User: The target is a response regulator from Geminicoccus.

Target sequence: MRRVLLVEDETLVALLLEDMLDDLGFEVVEVASQLETALDLVERVAFDVAVLDVNLGGYIRSFPVADRLRLRGIPFIFATGHERSGLAIAYPGTPVVQKPFRRDELSEALQRALAKNRS

Starting nanobody, numbered sequentially along the chain: EVQLVESGGGLVQPGGSLTLSCAASGSSISRYAVAWYRQAPGKKRELVAGIGKGGRAHYMDSVKGRFTISRDNAKNSVYLQMNSLRAEDTAVYYCAALRYDPGGDISLEEYWGQGTLVTVSS

Here is the predicted structure of the unmutated complex.
Amino acid sequence: MRRVLLVEDETLVALLLEDMLDDLGFEVVEVASQLETALDLVERVAFDVAVLDVNLGGYIRSFPVADRLRLRGIPFIFATGHERSGLAIAYPGTPVVQKPFRRDELSEALQRALAKNRS
Amino acid sequence: EVQLVESGGGLVQPGGSLTLSCAASGSSISRYAVAWYRQAPGKKRELVAGIGKGGRAHYMDSVKGRFTISRDNAKNSVYLQMNSLRAEDTAVYYCAALRYDPGGDISLEEYWGQGTLVTVSS
């Protein structure tokens, strides 16, 4: 069972992402709704891949979490409601799914993230 | 398709407790994330608590520590235990069953109950 850290501040979106991830054979082990909590969980909790919303409300972005995951060698993807072009420059090779997205799009992004960091 | 019926609402004094039930029929509730919403007179409907298919719970800030959402798939039901009730908790409470379309498209399937009234008199 592949384990997921989910970083998402909207409760409804988090519930629906958990449902979609479960259907894809993943287990969401933690959900973080705030930046500080997400950074703490990256250090304390074992997981195989992270799903990050870019915006966490109040102009707060998840980029510090992404940077920490990169330093730790933990694969991740972005799930965002915004255009993906800036992310490709800042995080080249990191898969991005743009909301709204299909189950297949999420599956493909996760497989790419896991395959790229397999070693 | 799932049909939902809420029960357990009523009149309670401040500081009291109530347990709301959301009974599902027509389909297994295990296929759905479930959320409780509430709507007070003149206010927008707001999400109170949700529980995923795997049992992970989410709560709005004002109810954390006071309310507990749970699911019992064997009884095809979801519950909201409400403790330390306050006047501002007075509302019609609705349960909703949520999932993505089985075909994997983004389309959201939502099924709603008719609501149960909770009144906290002060």
């Amino acid at each position: 069972m592949r384990r997921v850290l989910l970083v998402e501040d909207e409760t409804l979106v988090a519930l629906l992402l958990e449902d979609m991830l479960d259907d894809l054979g993943f287990e969401v082990v933690e959900v973080a709704s705030q930046l500080e909590t997400a950074l703490d969980l990256v250090e304390r909790v074992a997981f195989d891949v992270a799903v990050l919303d870019v915006n966490l409300g109040g102009y707060i972005r998840s980029f510090p979490v992404a940077d920490r995951l990169r330093l730790r060698g933990i694969p991740f993807i972005f799930a965002t409601g915004h255009e993906r072009s800036g992310l490709a420059i800042a995080y080249p090779g990191t898969p991005v799914v743009q909301k709204p997205f299909r189950r297949d799009e999420l599956s493909e992004a996760l497989q790419r993230a896991l395959a790229k960091n397999r070693s | 398709e799932v049909q939902l019926v809420e029960s357990g609402g009523g009149l309670v004094q401040p500081g009291g407790s109530l347990t709301l039930s959301c009974a599902a029929s027509g389909s297994s509730i295990s296929r759905y994330a479930v959320a409780w919403y509430r709507q007070a007179p003149g206010k927008k409907r707001e999400l109170v608590a949700g529980i995923g298919k795997g049992g992970r719970a989410h709560y709005m800030d004002s109810v954390k520590g006071r309310f507990t959402i749970s699911r019992d798939n064997a009884k095809n039901s979801v519950y909201l235990q409400m403790n330390s009730l306050r006047a501002e908790d007075t509302a019609v409470y609705y349960c909703a069953a949520l999932r993505y379309d089985p075909g994997g498209d983004i389309s959201l399937e939502e099924y709603w109950g008719q609501g149960t009234l909770v009144t906290v008199s002060s």

Model: None of these binders has been made or assayed, so every structure and outcome is a prediction.

User: What does the replacement G50K do in the binder?

Model: G50K is inferior by the score to the starting design, which remains the reference. G50, in CDR2, only grazes the target's L15, and the lysine candidate has no reliable pose. A long, charged side chain probably fits poorly beside that leucine.

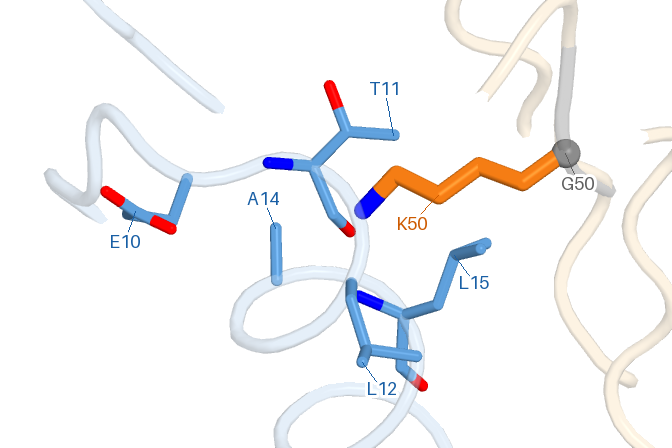
G50K laid onto the earlier design's pose, with the old residue gray, the new one orange and the target's E10, T11, L12, A14 and L15 blue. In every panel, a dashed line is a polar contact in that particular model; some don't hold up in repeat predictions, and the text doesn't count them.

User: How does G52W fare?

Model: G52W is predicted to destabilize the complex. G52, also in CDR2, lightly touches the target's L15 and E18. With tryptophan the binding geometry becomes uncertain, which suggests too little room for so large a ring.

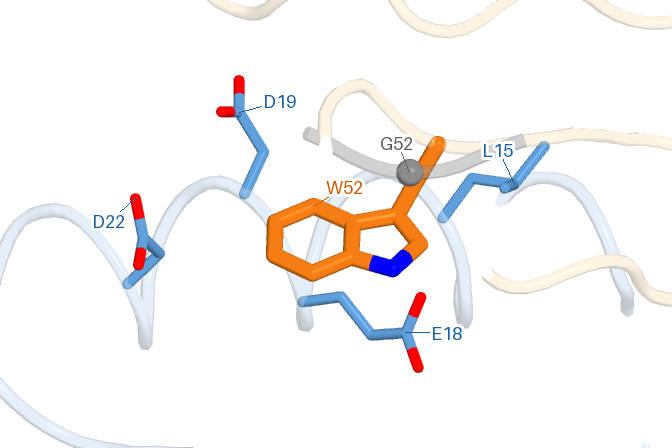
G52W with the target's L15, E18, D19 and D22.

User: And K53E?

Model: The modelled interface deteriorates with K53E. K53, in CDR2, rests against the target's D19 and forms salt bridges with D19, D22 and D23. The candidate cannot be placed with confidence, plausibly because those aspartates repel a glutamate.

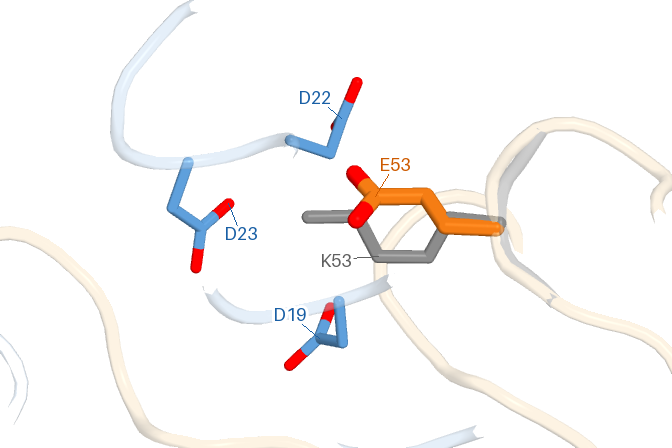
K53E laid onto the earlier design's pose, beside the target's D19, D22 and D23.

User: What about L98W?

Model: By the score, L98W is inferior. L98, in CDR3, brushes the target's L12 and L16, and no dependable pose emerges for tryptophan. Both side chains are hydrophobic, so size or shape is the likelier problem.

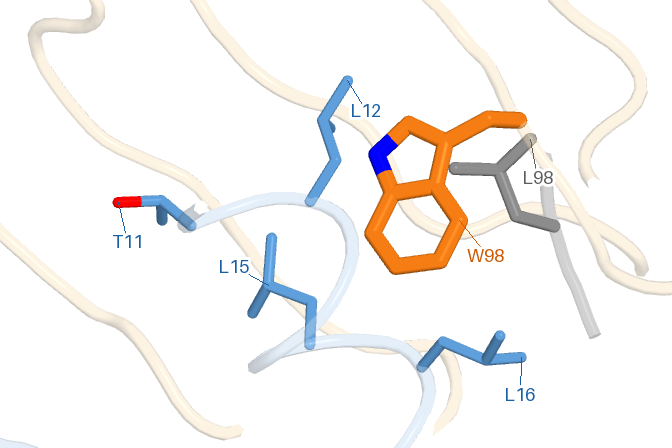
L98W with the target's T11, L12, L15 and L16.

User: What happens with A35L?

Model: A35L is expected to destabilize the complex. A35, in CDR1, just reaches the target's L15, while the leucine candidate has no convincing placement. A light contact need not mean spare room, and the extra bulk may crowd the target or the binder's own loops.

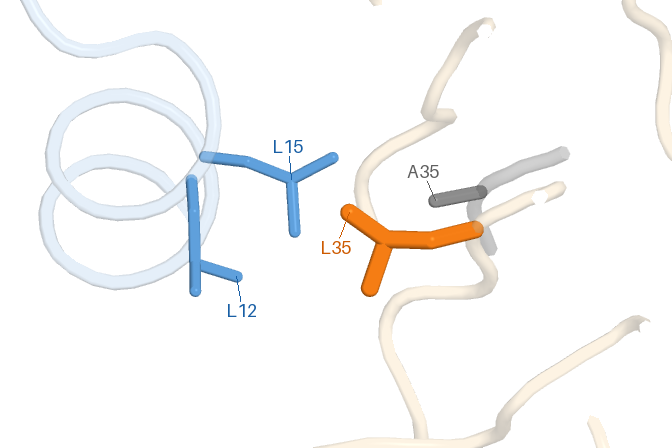
A35L with the target's L12 and L15.

User: How does the pair R31I/R99Y compare?

Model: R31I/R99Y is inferior by the score. The binder's R31, in CDR1, has no lasting contact with the target, and R99, in CDR3, only skims the target's L16 and D19. The new pose is uncertain, and the loss cannot be assigned to either replacement alone.

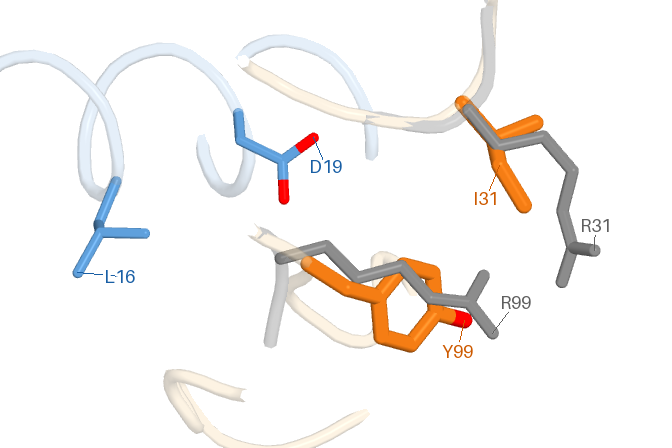
R31I/R99Y laid onto the earlier design's pose, with the target's L16 and D19.

User: What does I106L do?

Model: I106L is about level by the score, so the reference keeps isoleucine. I106, in CDR3, lies against the target's R102, whereas leucine meets the target's M20, P100 and F101. An aliphatic side chain of equal size seems to be tolerated, though its different contacts bring no net gain.

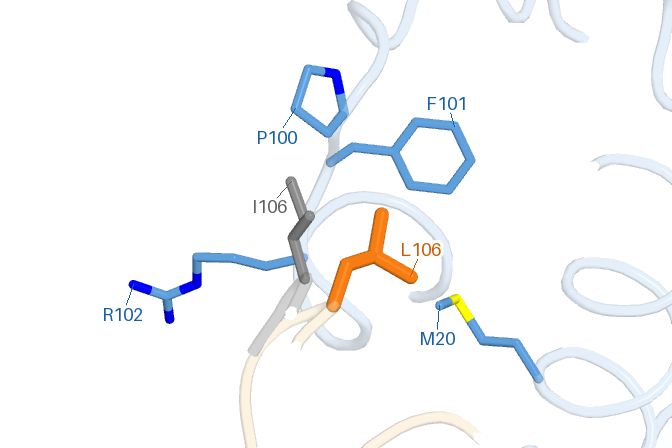
I106L with the target's M20, P100, F101 and R102.

User: And K53H/I106V?

Model: With K53H/I106V the modelled interface deteriorates, and the starting design is still the reference. No trustworthy pose shows the new contacts. Histidine, being mostly neutral, would probably give up the salt bridges to the target's D19, D22 and D23, and valine has less reach than the isoleucine that meets the target's R102. This candidate does not separate the two effects.

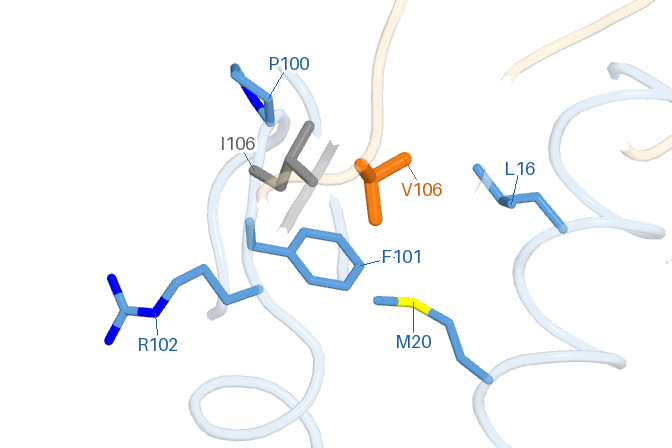
The I106V replacement with the target's L16, M20, P100, F101 and R102.

User: What about K53I?

Model: K53I is predicted to stabilize the complex, and this candidate becomes the reference. Lysine's salt bridges are gone, but isoleucine sits against the target's L16 and D19, and its backbone hydrogen-bonds to D19.

The pose also shifts. The binder's A33 now meets the target's L15 and L16, and A35 meets the target's L12. The binder's R56 loses its hydrogen bonds to the target backbone at V28 and V29, along with its packing against E30. Closer contact with the target's helical leucines appears to outweigh the lost polar interactions, so position 53 need not be positive despite its acidic neighbours.

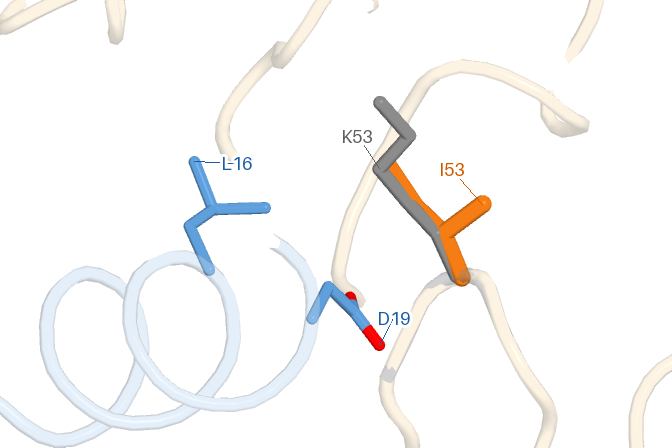
K53I with the target's L16 and D19, the old binder laid onto the new pose.

User: How does L108E fare?

Model: L108E is superior by the score and joins K53I in the reference. In the shifted pose, L108 of CDR3 leans on the target's K99, while glutamate leans on the target's P100. A polar side chain may suit this spot beside a lysine-bearing loop, but no salt bridge appears, and the contacts do not settle the reason.

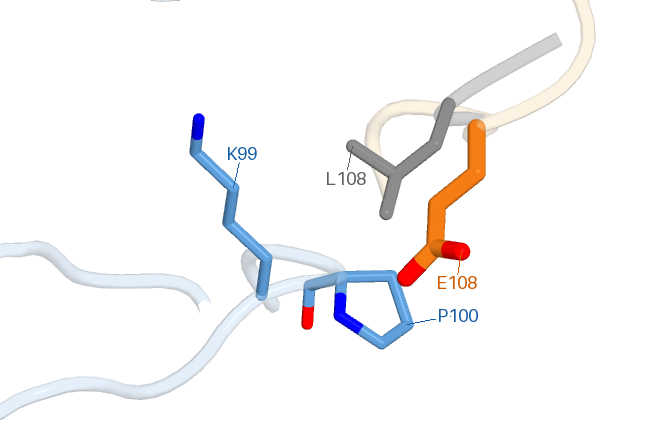
L108E with the target's K99 and P100.

User: What does I106V do on its own?

Model: I106V is predicted to destabilize the complex greatly. In the current reference, I106 nestles among the target's L16, L17, M20 and F101, and shares a backbone-to-backbone hydrogen bond with F101. The valine candidate has no reliable pose. Being one carbon shorter, valine may leave this hydrophobic patch underfilled.

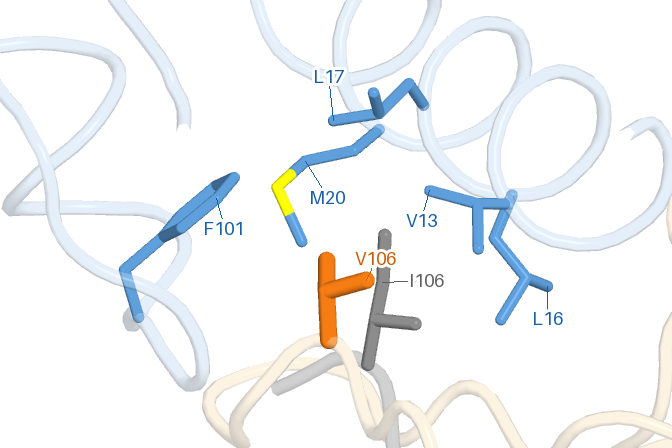
I106V with the target's V13, L16, L17, M20 and F101.

User: And R99N?

Model: R99N is far inferior by the score. The binder's R99 makes only glancing contact with the target's L16, yet the asparagine candidate cannot be confidently placed. That contact does not explain so large a loss, though arginine might help hold CDR3 in shape.

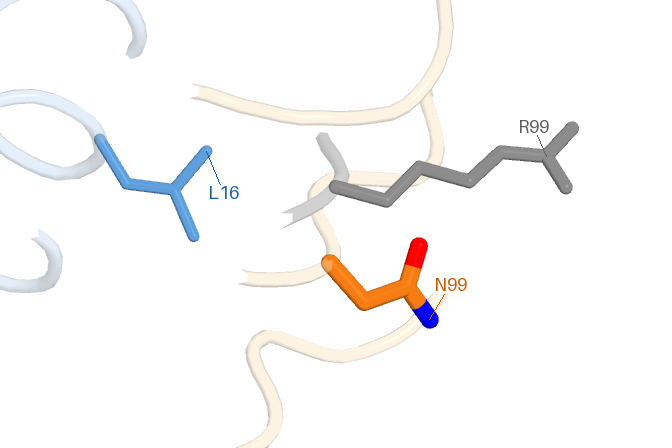
R99N with the target's L16.

User: What happens with L98V?

Model: The modelled interface deteriorates sharply with L98V. The binder's L98 now presses against the target's L12, V13 and L16, and valine yields no dependable pose. It is probably too short to span that surface. Since tryptophan also lost ground on the starting design, this position seems to favor leucine's size and shape.

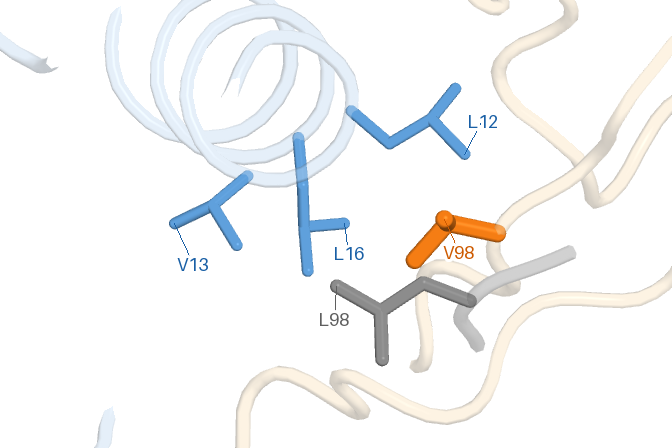
L98V with the target's L12, V13 and L16.

User: How does G52T/Y100F compare?

Model: The modelled interface improves greatly with G52T/Y100F, and both replacements enter the reference. Where G52 only grazed the target's L15 and D19, threonine fits against L15 and E18. In CDR3, Y100 lay on the target's L16 and M20 and hydrogen-bonded to D23. Phenylalanine gives up that bond, keeps both packing contacts and adds one with D19.

Elsewhere, the binder's D105 gains contact with the target's P100, and I106 with the target's V13. The binder's A35 leaves the target's L12, and H58 leaves the target's L15 and V31. Threonine may fill a gap too small for tryptophan, and the ring may settle better without its hydroxyl, but neither replacement can be credited alone.

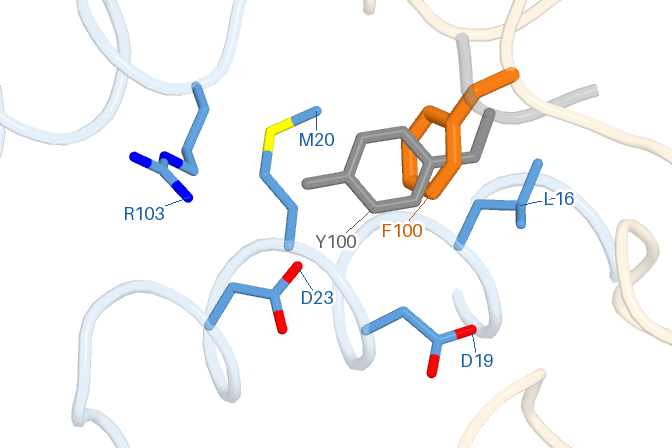
The Y100F replacement with the target's L16, D19, M20, D23 and R103.

User: What about F100L?

Model: F100L leaves the score essentially unchanged, and the reference keeps phenylalanine. F100 covers the target's L16, D19 and M20. Leucine retains only L16, while the binder's H58 regains the target's L15. That may compensate, or contact with L16 may be most of what this position needs.

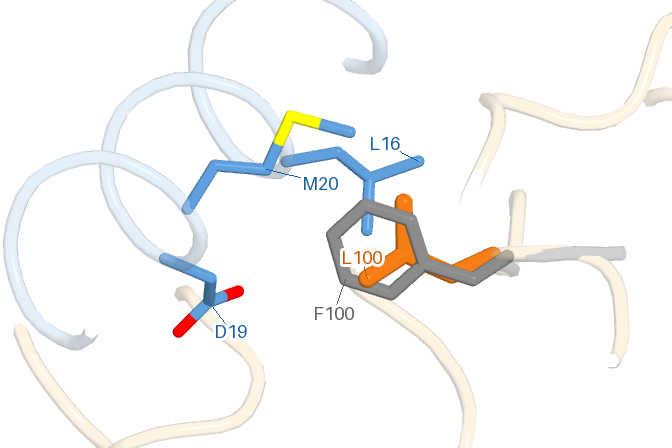
F100L with the target's L16, D19 and M20.

User: What does E110Y do?

Model: E110Y is predicted to destabilize the complex severely and is not kept. E110, in CDR3, rests on the target's L12, close to the like-charged E10. Tyrosine would remove that apparent repulsion, yet the candidate has no convincing pose. The contacts leave the cause unclear: the ring may be too bulky, or glutamate may support the loop's conformation.

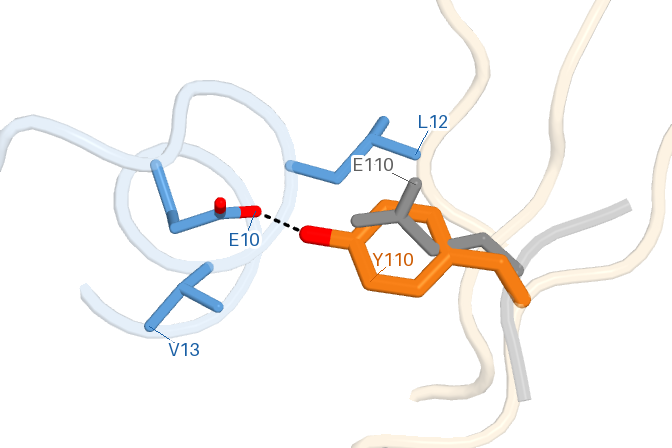
E110Y with the target's E10, L12 and V13.

User: Which design is best overall?

Model: The candidate carrying G52T/K53I/Y100F/L108E is best. It is far superior to the starting design by the score, and its interface is predicted with confidence.

Its sequence is: EVQLVESGGGLVQPGGSLTLSCAASGSSISRYAVAWYRQAPGKKRELVAGITIGGRAHYMDSVKGRFTISRDNAKNSVYLQMNSLRAEDTAVYYCAALRFDPGGDISEEEYWGQGTLVTVSS

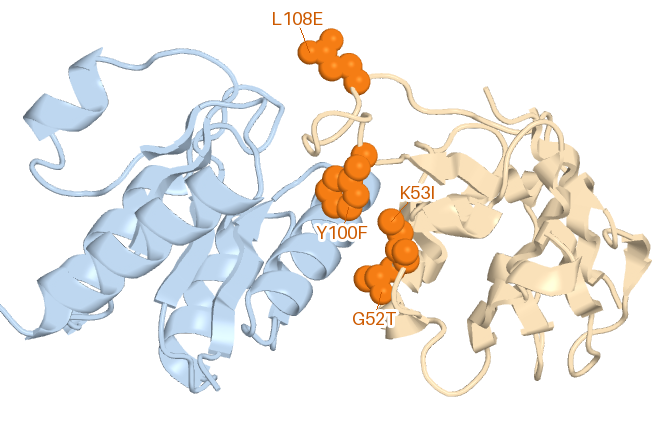
The whole final complex, with the target pale blue, the binder pale orange and the side chains that differ from the start as orange spheres.

User: What does this target want from a binder?

Model: The predictions favor closely fitted hydrophobic side chains over the target's helical L12, V13, L15, L16, L17 and M20. The binder covers these with a small A33, an aliphatic I53, L98, F100 and I106. Leucine serves about as well at 100, as it does at 106 in the starting design. A compact threonine at 52 is favored together with F100.

Polar contacts border that patch. The binder's R56 forms salt bridges with the target's E18 and D22, and H58 hydrogen-bonds to E18. The backbones of the binder's I53 and G54 bond to the target's D19, and that of G103 to the target's R102. Further packing comes from the binder's L47 on the target's T11, and from D105 on the target's P100 and F101. The predictions also favor R99, E108 and E110 in the binder, for less evident reasons.

They disfavor large side chains in place of the binder's small ones, as in A35L, G50K and G52W, and a negative charge at 53 facing the target's aspartates. They also disfavor tryptophan at 98 and, most strongly, valine at 98 or 106, asparagine at 99 and tyrosine at 110.